Antibody Fv design against a Eubacterium carrier domain

The target was a carrier domain-containing protein from Eubacterium sp., possibly a single domain of the full protein.

Target sequence: MDKIYDILRRIKDMEYSEETKLFSSGIMDSFDMVMLVNLLMDEYKIKVSPAHINLENFDTPKKINDYLSRRSPLPLNQV

Starting Fv, with VH and VL each numbered sequentially: VH: QVQLQESGGGLVNLGGSMTLSCVASGFDFSGYYMSWVRQTPEKTLELVAAIGRSSGNQYYPDTLKGRVTISRDNAKKTLYLQMSSLNFEDTALYYCARITSLKENTFYWGQGTTVTVSS VL: DIELTQSPPSLPVSLGDQVSISCRSSQSLDSSFGFIYLHWYLQKPGQSPKLVIYKVSKRSSGVPDRFSGSGSGTDFTLKISRVAAEDLGLYFCSQMGVYPFTFGSGTKLEIK

Backbone model:
């Protein structure tokens, strides 16, 4: 969660909670989502297909964390 | 009306450095992602850098990381591109471009400024 | 990086012709939003690029209805039903759905 909040503050510097509506609230727009996914792929060493880029997966920090937890990390990201 | 006016191009020696500027008007500058896109003499377009709104997270293609720096001064409504270690492949027309992000994710292009790298 | 390949690279025409320009991407551009950030720009001689079509098929403000766009997945087409003199120049497709954003190889529309 802390990494996700740090990445979100790079897009828009504000306070976030697990349930903050990022895109459906209008806080972030479609371009912010593209750049957010880029930062997440770089940090977590994963690939995110365009088909997975949606509100169900990305509209809150909790949803983003749950999505990332479902993805197998690349071997470099395993502890 | 939206205007983007680039300046600072010209002739530069191989291995040299330069800074390009873009003065923006007619829109809320700090509310938009901004970018630099270049067009080679062969007419190929390529993204050079992008910068986020307001405080501005910087984004670079892997091939240009370390040689370019994008920055913005929101008070002056001005976008900058610093380039170093210039080579012949950097010869291009450099466009300042606003990223229209609310619905379209499209570029709005300035007039361009030409950089020519010579030996 | 997503490569965008346009064909043909040059398209000689007579005024009034119907033409099509193809853009093929190296990866599918489909998204679950139902939007595809594939755009078309026209660069007239001596000018900067201007938006013609955005999100595959939507005309930019002021673009006449003789312009239309279509496609999905990896294959996209720009059509001009009656080429006018003001339509001549260099056409680029561009994708802004996946960073880094990329541009097509270009198609020059010119008089025979």
């Amino acid at each position: 969660m802390d990494k996700i909040y740090d990445i979100l503050r790079r897009i828009k510097d504000m306070e976030y909670s697990e349930e903050t509506k990022l895109f459906s609230s209008g806080i972030m727009d479609s371009f912010d989502m593209v750049m957010l996914v880029n930062l997440l792929m770089d940090e977590y060493k994963i690939k995110v297909s365009p088909a997975h880029i949606n509100l169900e997966n990305f509209d809150t920090p909790k949803k983003i964390n749950d999505y990332l937890s479902r993805r197998s990390p690349l071997p470099l990201n395993q502890v | 009306q939206v205007q983007l006016q680039e300046s600072g191009g010209g002739l530069v020696n191989l291995g040299g450095s330069m800074t390009l500027s873009c003065v923006a008007s007619g829109f809320d500058f700090s509310g938009y992602y901004m970018s630099w896109v270049r067009q080679t003499p062969e007419k190929t377009l390529e993204l050079v850098a992008a910068i986020g709104r307001s405080s501005g997270n910087q984004y670079y293609p892997d091939t240009l990381k370390g040689r370019v720096t994008i920055s913005r001064d929101n008070a002056k409504k001005t976008l900058y591109l610093q380039m170093s270690s210039l080579n012949f492949e950097d010869t291009a027309l450099y466009y300042c471009a606003r990223i229209t992000s609310l619905k379209e994710n499209t570029f709005y292009w300035g007039q361009g400024t030409t950089v020519t790298v010579s030996s | 990086d997503i490569e965008l390949t346009q064909s043909p690279p040059s398209l000689p025409v007579s005024l009034g012709d119907q033409v099509s320009i193809s853009c093929r991407s190296s990866q599918s551009l489909d998204s679950s939003f139902g939007f595809i950030y594939l755009h078309w720009y026209l660069q007239k001689p001596g000018q900067s690029p201007k938006l013609v079509i955005y999100k595959v098929s939507k005309r930019s403000s002021g673009v006449p209805d003789r312009f239309s766009g279509s496609g999905s997945g990896t294959d996209f087409t720009l059509k001009i039903s009656r080429v006018a003199a003001e339509d001549l120049g260099l056409y680029f497709c561009s994708q802004m759905g996946v960073y880094p954003f990329t541009f097509g190889s270009g198609t020059k529309l010119e008089i025979k």

All structures and changes in binding described here were predicted by computation, and none was measured.

Candidate 1. The first edit was VH R53A, in CDR-H2. In the starting design, which served as the reference, this arginine formed salt bridges with target D29 and D32. Predicted affinity fell sharply, and the edit was dropped. The candidate could not be placed on the target with confidence, so there were no new contacts to read. Alanine has neither the charge nor the reach to pair with the aspartates, which suggested that the salt bridges helped anchor the complex.

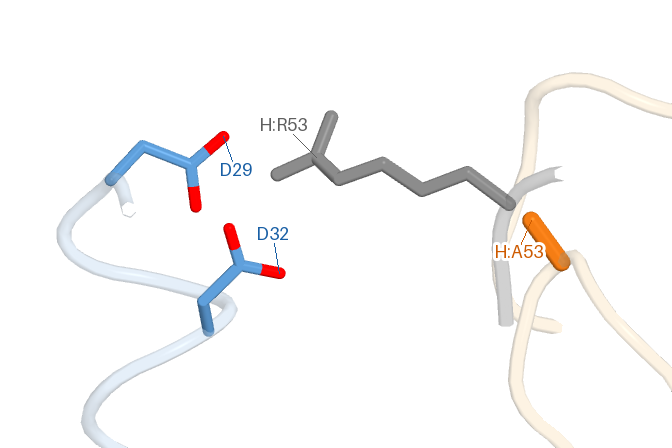
VH R53A is shown with target D29 and D32; in the close-ups the old side chain is gray, the new one orange and target residues blue. Only one of the repeated predictions is pictured each time, with dashes for its possible hydrogen bonds; the text follows the consensus of the predictions, so the two can differ.

Candidate 2. VH N105A shortened a CDR-H3 asparagine that hydrogen-bonded to target S30 and lay against target F31. The edit was predicted to be harmful, and the reference stayed. Again the modelled complex was too uncertain to interpret. A methyl group cannot replace the amide's hydrogen bond and offers less surface to the phenylalanine, so either loss may have contributed.

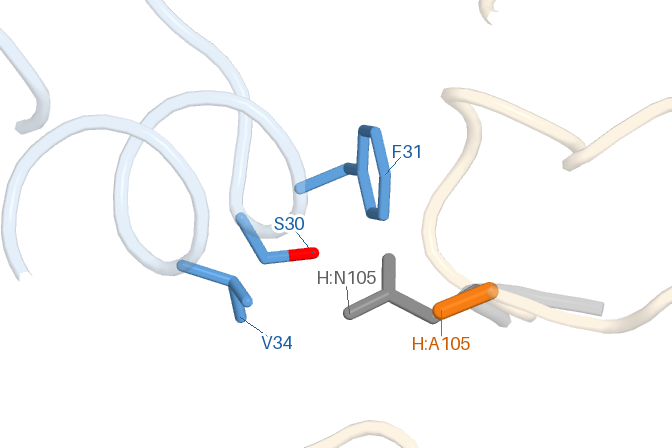
VH N105A is shown with target S30, F31 and V34.

Candidate 3. This candidate combined VH R53H with VL S32D. VH R53 paired with target D29 and D32, while VL S32, in CDR-L1, touched target A51 and hydrogen-bonded to the backbone of target I53. Together the edits were predicted to diminish binding greatly, and neither was kept. No reliable binding arrangement emerged. Histidine is shorter than arginine and mostly neutral, so it was probably a poor partner for the aspartates. Since removing that arginine alone had already been costly, the effect of VL S32D could not be judged.

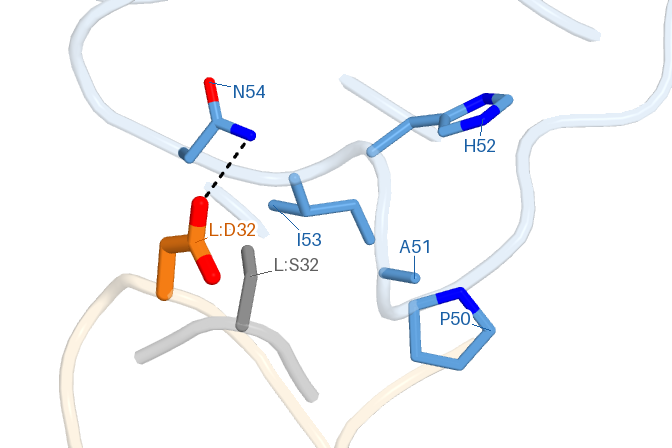
VL S32D is shown beside the target stretch from P50 to N54.

Candidate 4. VH R53N put a neutral amide in place of the arginine that bridged to target D29 and D32. The candidate was far inferior by the score and was set aside. Its position on the target was also uncertain. Asparagine can donate hydrogen bonds, but it did no more to preserve the complex than alanine had. All the replacements tried here were consistent with a need for a long, positively charged side chain.

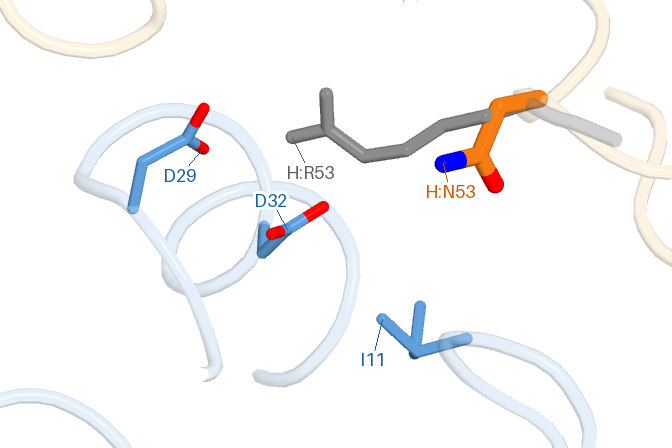
VH R53N is shown laid onto the earlier design's pose, with target I11, D29 and D32.

Candidate 5. VH Y33R replaced a CDR-H1 tyrosine that rested on target F31 and M35 and hydrogen-bonded to target D32. Predicted affinity was much lower, so the tyrosine stayed. The model gave no trustworthy view of the arginine's contacts. Although arginine could in principle pair with target D32, the site probably needed both parts of tyrosine: a ring for the nonpolar surface and a hydroxyl for the carboxylate. A new positive charge near VH R53 may also have been unfavorable.

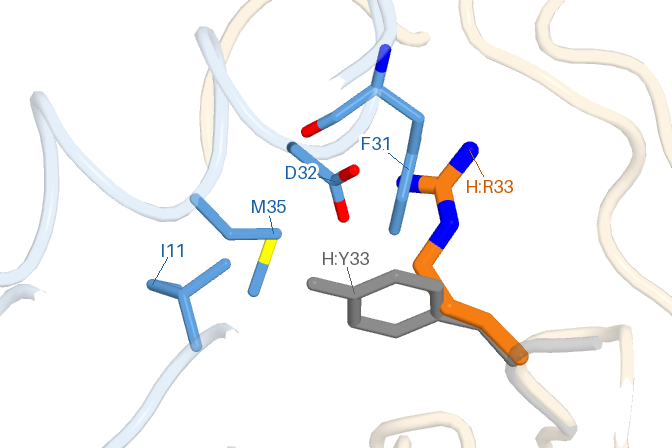
VH Y33R is shown laid onto the earlier design's pose, with target I11, F31, D32 and M35.

Candidate 6. In CDR-L3, VL Y99V exchanged a tyrosine that touched target M35 and N38 for a small branched residue. The edit was predicted to be harmless but brought no gain, and it was not carried forward. Valine still reached target N38 while losing target M35. In this reference, a smaller nonpolar side chain apparently sufficed, and neither the ring nor its hydroxyl seemed essential.

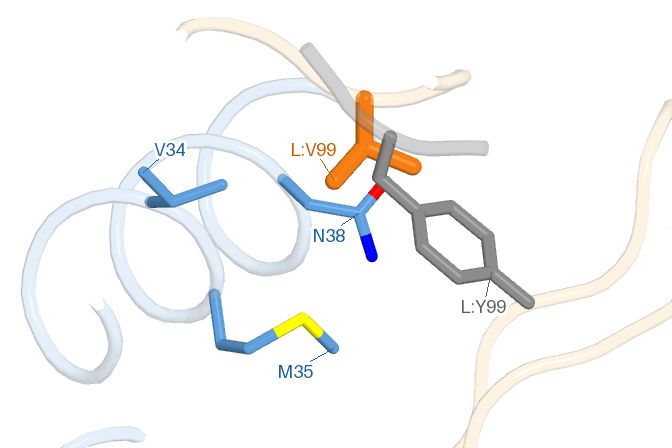
VL Y99V is shown with target V34, M35 and N38.

Candidate 7. VL G97I added a side chain in CDR-L3, where the glycine had only grazed target V34. Predicted affinity rose, and the candidate became the reference. The isoleucine settled against target P50 and I53. Elsewhere, VL D30 gained a backbone-to-backbone hydrogen bond with target A51 and VL M96 met target F31, while VL F33 lost touch with target N54. The likely benefit was that isoleucine covered a hydrophobic patch that glycine could not reach.

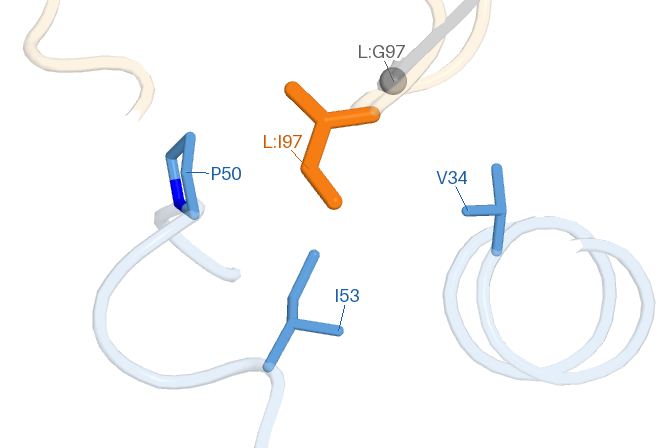
VL G97I is shown with target V34, P50 and I53.

Candidate 8. VH Y59I altered a CDR-H2 tyrosine that lay against target M35 and L39. This was predicted to diminish binding, and the reference was unchanged. Isoleucine kept target M35 but touched target N38 instead of L39, and VH N105 gained contact with target S30. Hydrogen bonds disappeared between VH N57 and target R10, between VL D30 and target A51, and between VL Y37 and target S30. Losses spread over both chains suggested that swapping the flat ring for a branched side chain had shifted how the Fv sat.

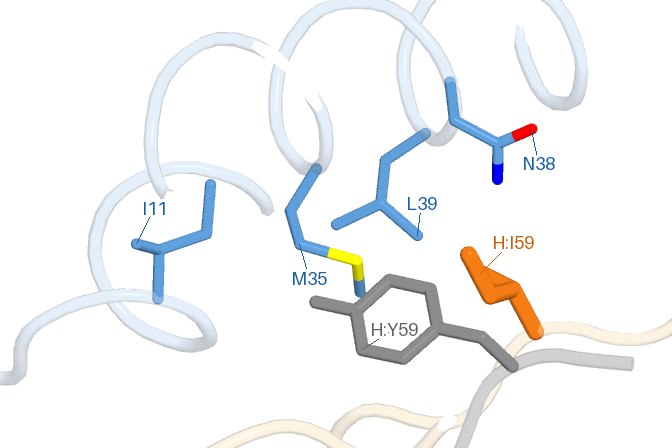
VH Y59I is shown with target I11, M35, N38 and L39.

Candidate 9. VH G56S changed a CDR-H2 glycine that had no consistent contact with the target. The edit was predicted to be helpful and was carried forward. The serine lay against target R10 and hydrogen-bonded to it through its own backbone. Its neighbor VH N57 traded its earlier hydrogen bond with target R10 for one to that residue's backbone, and took over the contacts with target M35 and L39 from VH Y59. Serine is less flexible than glycine, so it may have steadied the loop in a shape that suited this helix.

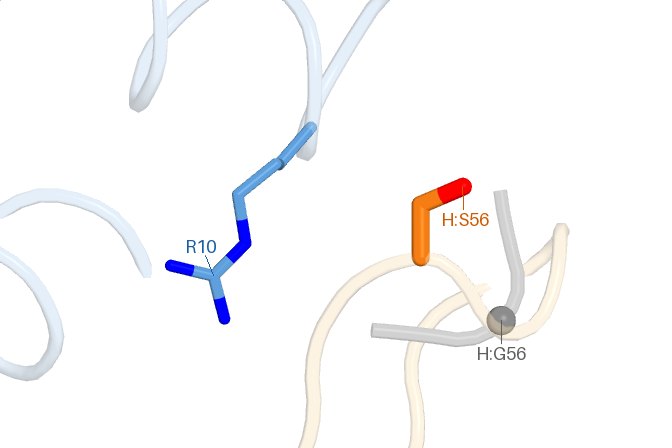
VH G56S is shown with target R10, with the old binder laid onto the new pose.

Candidate 10. VL Y99H returned to the CDR-L3 tyrosine, which in the current reference touched target F31, V34, M35 and N38. Predicted affinity dropped steeply, and the edit was discarded. Histidine retained only target N38. VH L102 lost a backbone hydrogen bond to target S30, and VL I97 gave up target I53, which VL F33 now touched. Size alone was an unlikely explanation, because valine had been tolerated, albeit in an earlier reference. More probably, the polar imidazole was ill suited to this largely hydrophobic surface.

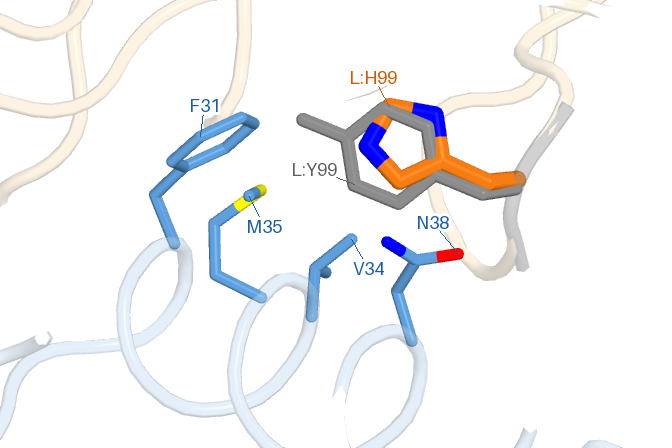
VL Y99H is shown with target F31, V34, M35 and N38.

Candidate 11. VH S101T added a methyl group to a CDR-H3 serine. That serine hydrogen-bonded to target D29, bonded through its backbone to target S30, and touched target F31. The edit was predicted to be very harmful and was not kept. No dependable model of the complex was obtained, so contacts could not explain the result. Threonine retains the hydroxyl, but its branch may have crowded the site or turned that hydroxyl away from the aspartate.

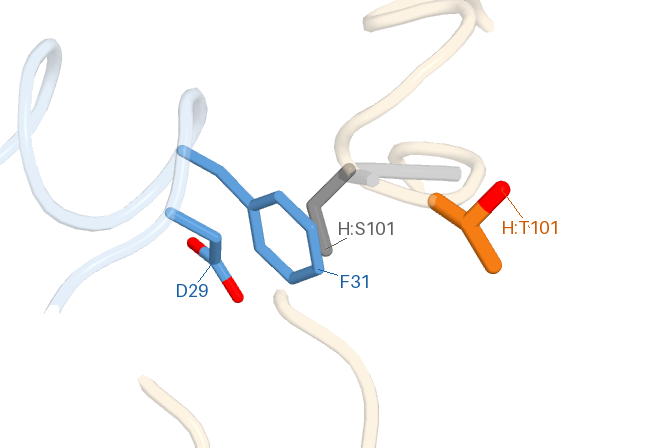
VH S101T is shown with target D29 and F31.

Candidate 12. VL Y99F removed the hydroxyl from the tyrosine that lay on target F31, V34, M35 and N38. The candidate was superior by the score and took over as the reference. Phenylalanine touched the same residues, so the contacts alone did not account for the gain. One plausible reading was that it kept the ring's fit without the cost of partly burying a polar group. A preference for nonpolar side chains also fitted the results with valine and histidine.

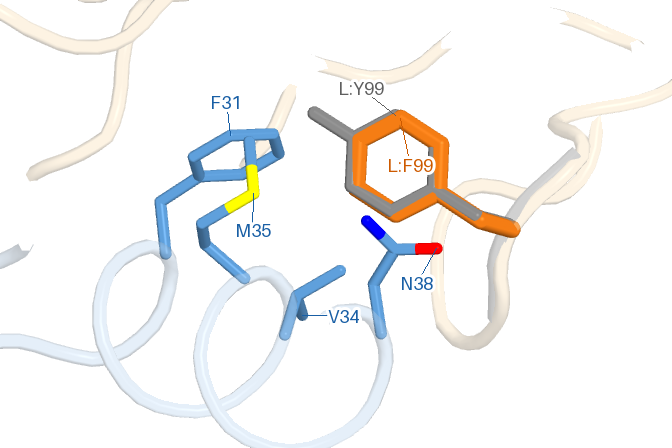
VL Y99F is shown with target F31, V34, M35 and N38.

Candidate 13. VL D30S removed a negative charge from CDR-L1, at a residue that only brushed target P50 and A51. Predicted affinity was essentially unchanged, and the aspartate was retained. Serine was just as peripheral. VL V98 gained target M41 and lost target P50, and VL I97 lost target I53, with no evident net effect. The side chain at this position probably contributed little.

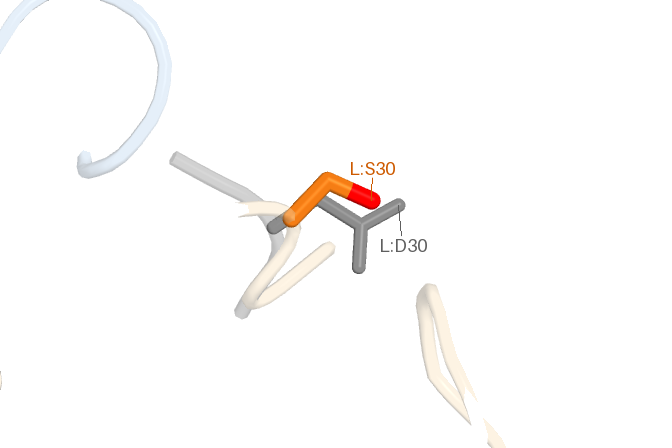
VL D30S is shown alone, with no target residue close enough to be drawn.

Candidate 14. VH N57A trimmed the CDR-H2 asparagine that hydrogen-bonded to the backbone of target R10 and touched target M35 and L39. The edit was predicted to boost binding, and it entered the reference. Alanine kept only target M35, but VH S56 now supplied a hydrogen bond to the backbone of target R10. VH Y59 also reached target N38, and VL V98 reached target M41. The amide seemed dispensable with the serine able to take its place, and a methyl group may have been a better neighbor for methionine.

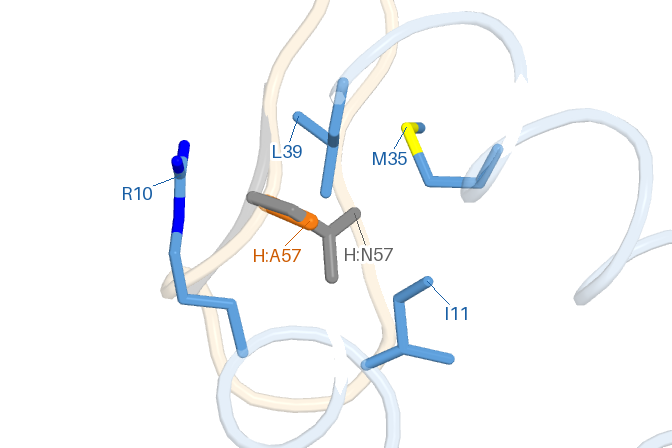
VH N57A is shown with target R10, I11, M35 and L39.

Candidate 15. VL S32A took the hydroxyl from a CDR-L1 serine that by now hydrogen-bonded to target N54. The edit was predicted to be neutral, and the serine stayed. Alanine still rested against target N54, without the hydrogen bond. That bond was probably worth little, as is common where water can satisfy the same polar groups.

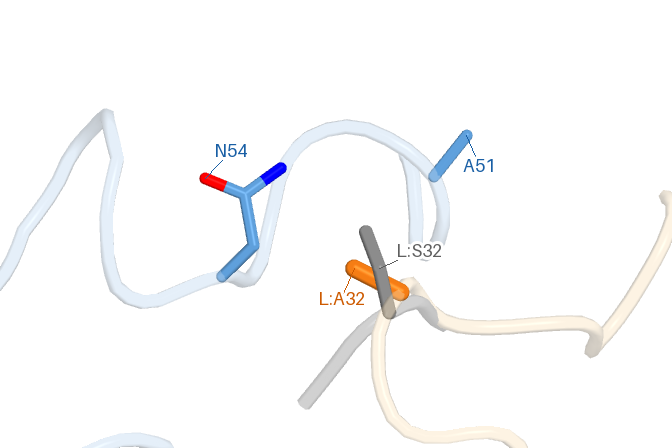
VL S32A is shown with target A51 and N54.

Candidate 16. This candidate paired VH G52N, at a CDR-H2 glycine with no stable target contact, with VH I99L, at a CDR-H3 isoleucine that touched target F31. Predicted affinity was higher, and both edits were kept. The asparagine only skimmed target R10 and I11, while the leucine remained on target F31. VH Y33 added close contact with target D32, and VL M96 was again against target F31. VH L102 lost its backbone hydrogen bond to target S30, and VL V98 moved off target M41 and P50. The fit around the phenylalanine may have improved, but neither edit was tested alone, so neither could be given the credit.

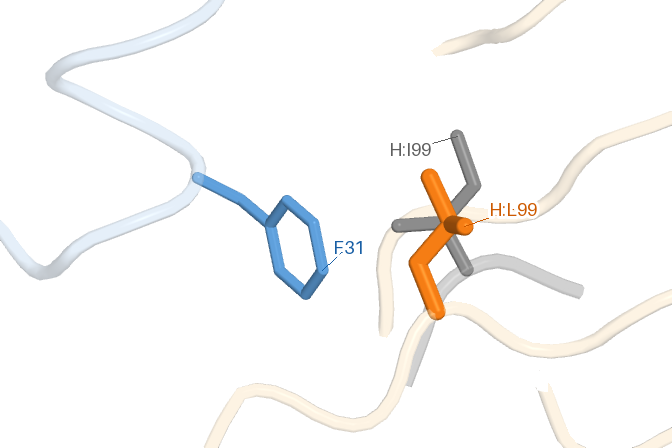
VH I99L is shown with target F31.

Candidate 16 was the best design overall. It carried VH G52N, G56S, N57A and I99L together with VL G97I and Y99F. Its predicted affinity was far higher than that of the starting design, and its interface was modelled with confidence.

Final sequence: VH: QVQLQESGGGLVNLGGSMTLSCVASGFDFSGYYMSWVRQTPEKTLELVAAINRSSSAQYYPDTLKGRVTISRDNAKKTLYLQMSSLNFEDTALYYCARLTSLKENTFYWGQGTTVTVSS VL: DIELTQSPPSLPVSLGDQVSISCRSSQSLDSSFGFIYLHWYLQKPGQSPKLVIYKVSKRSSGVPDRFSGSGSGTDFTLKISRVAAEDLGLYFCSQMIVFPFTFGSGTKLEIK

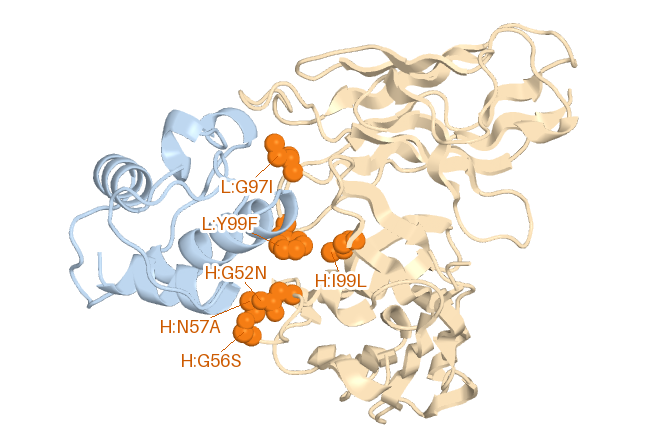
The whole final complex is shown with the target in pale blue, the binder in pale orange and the side chains that differ from the start as orange spheres.

Taken together, the predictions favored a closely fitted polar anchor on target D29, S30 and D32. This meant arginine at VH 53 for the aspartates, tyrosine at VH 33 to bond with target D32 while covering target F31 and M35, a small serine at VH 101 for target D29, and asparagine at VH 105 for target S30. Every candidate that altered one of these residues was predicted to bind less well, even when the change was as modest as serine to threonine.

Beside that anchor, the predictions favored nonpolar cover. In the final model, VH L99, VL M96 and VL F101 gathered around target F31, and VL F99 lay on target V34, M35 and N38. VL I97 covered target P50 and I53, and VL F33 spanned target M33, I53, N54 and L55, although VL M96, F33 and F101 were never varied. Near target R10 and M35, the preference was for a small serine at VH 56 and alanine at VH 57, with tyrosine retained at VH 59. VL 30 tolerated serine and VL 32 tolerated alanine, with no predicted gain. The changes the predictions argued against were removing the charge at VH 53, putting arginine at VH 33, introducing a branched residue at VH 59 or VH 101, shortening VH 105 to alanine, and placing a polar histidine ring at VL 99.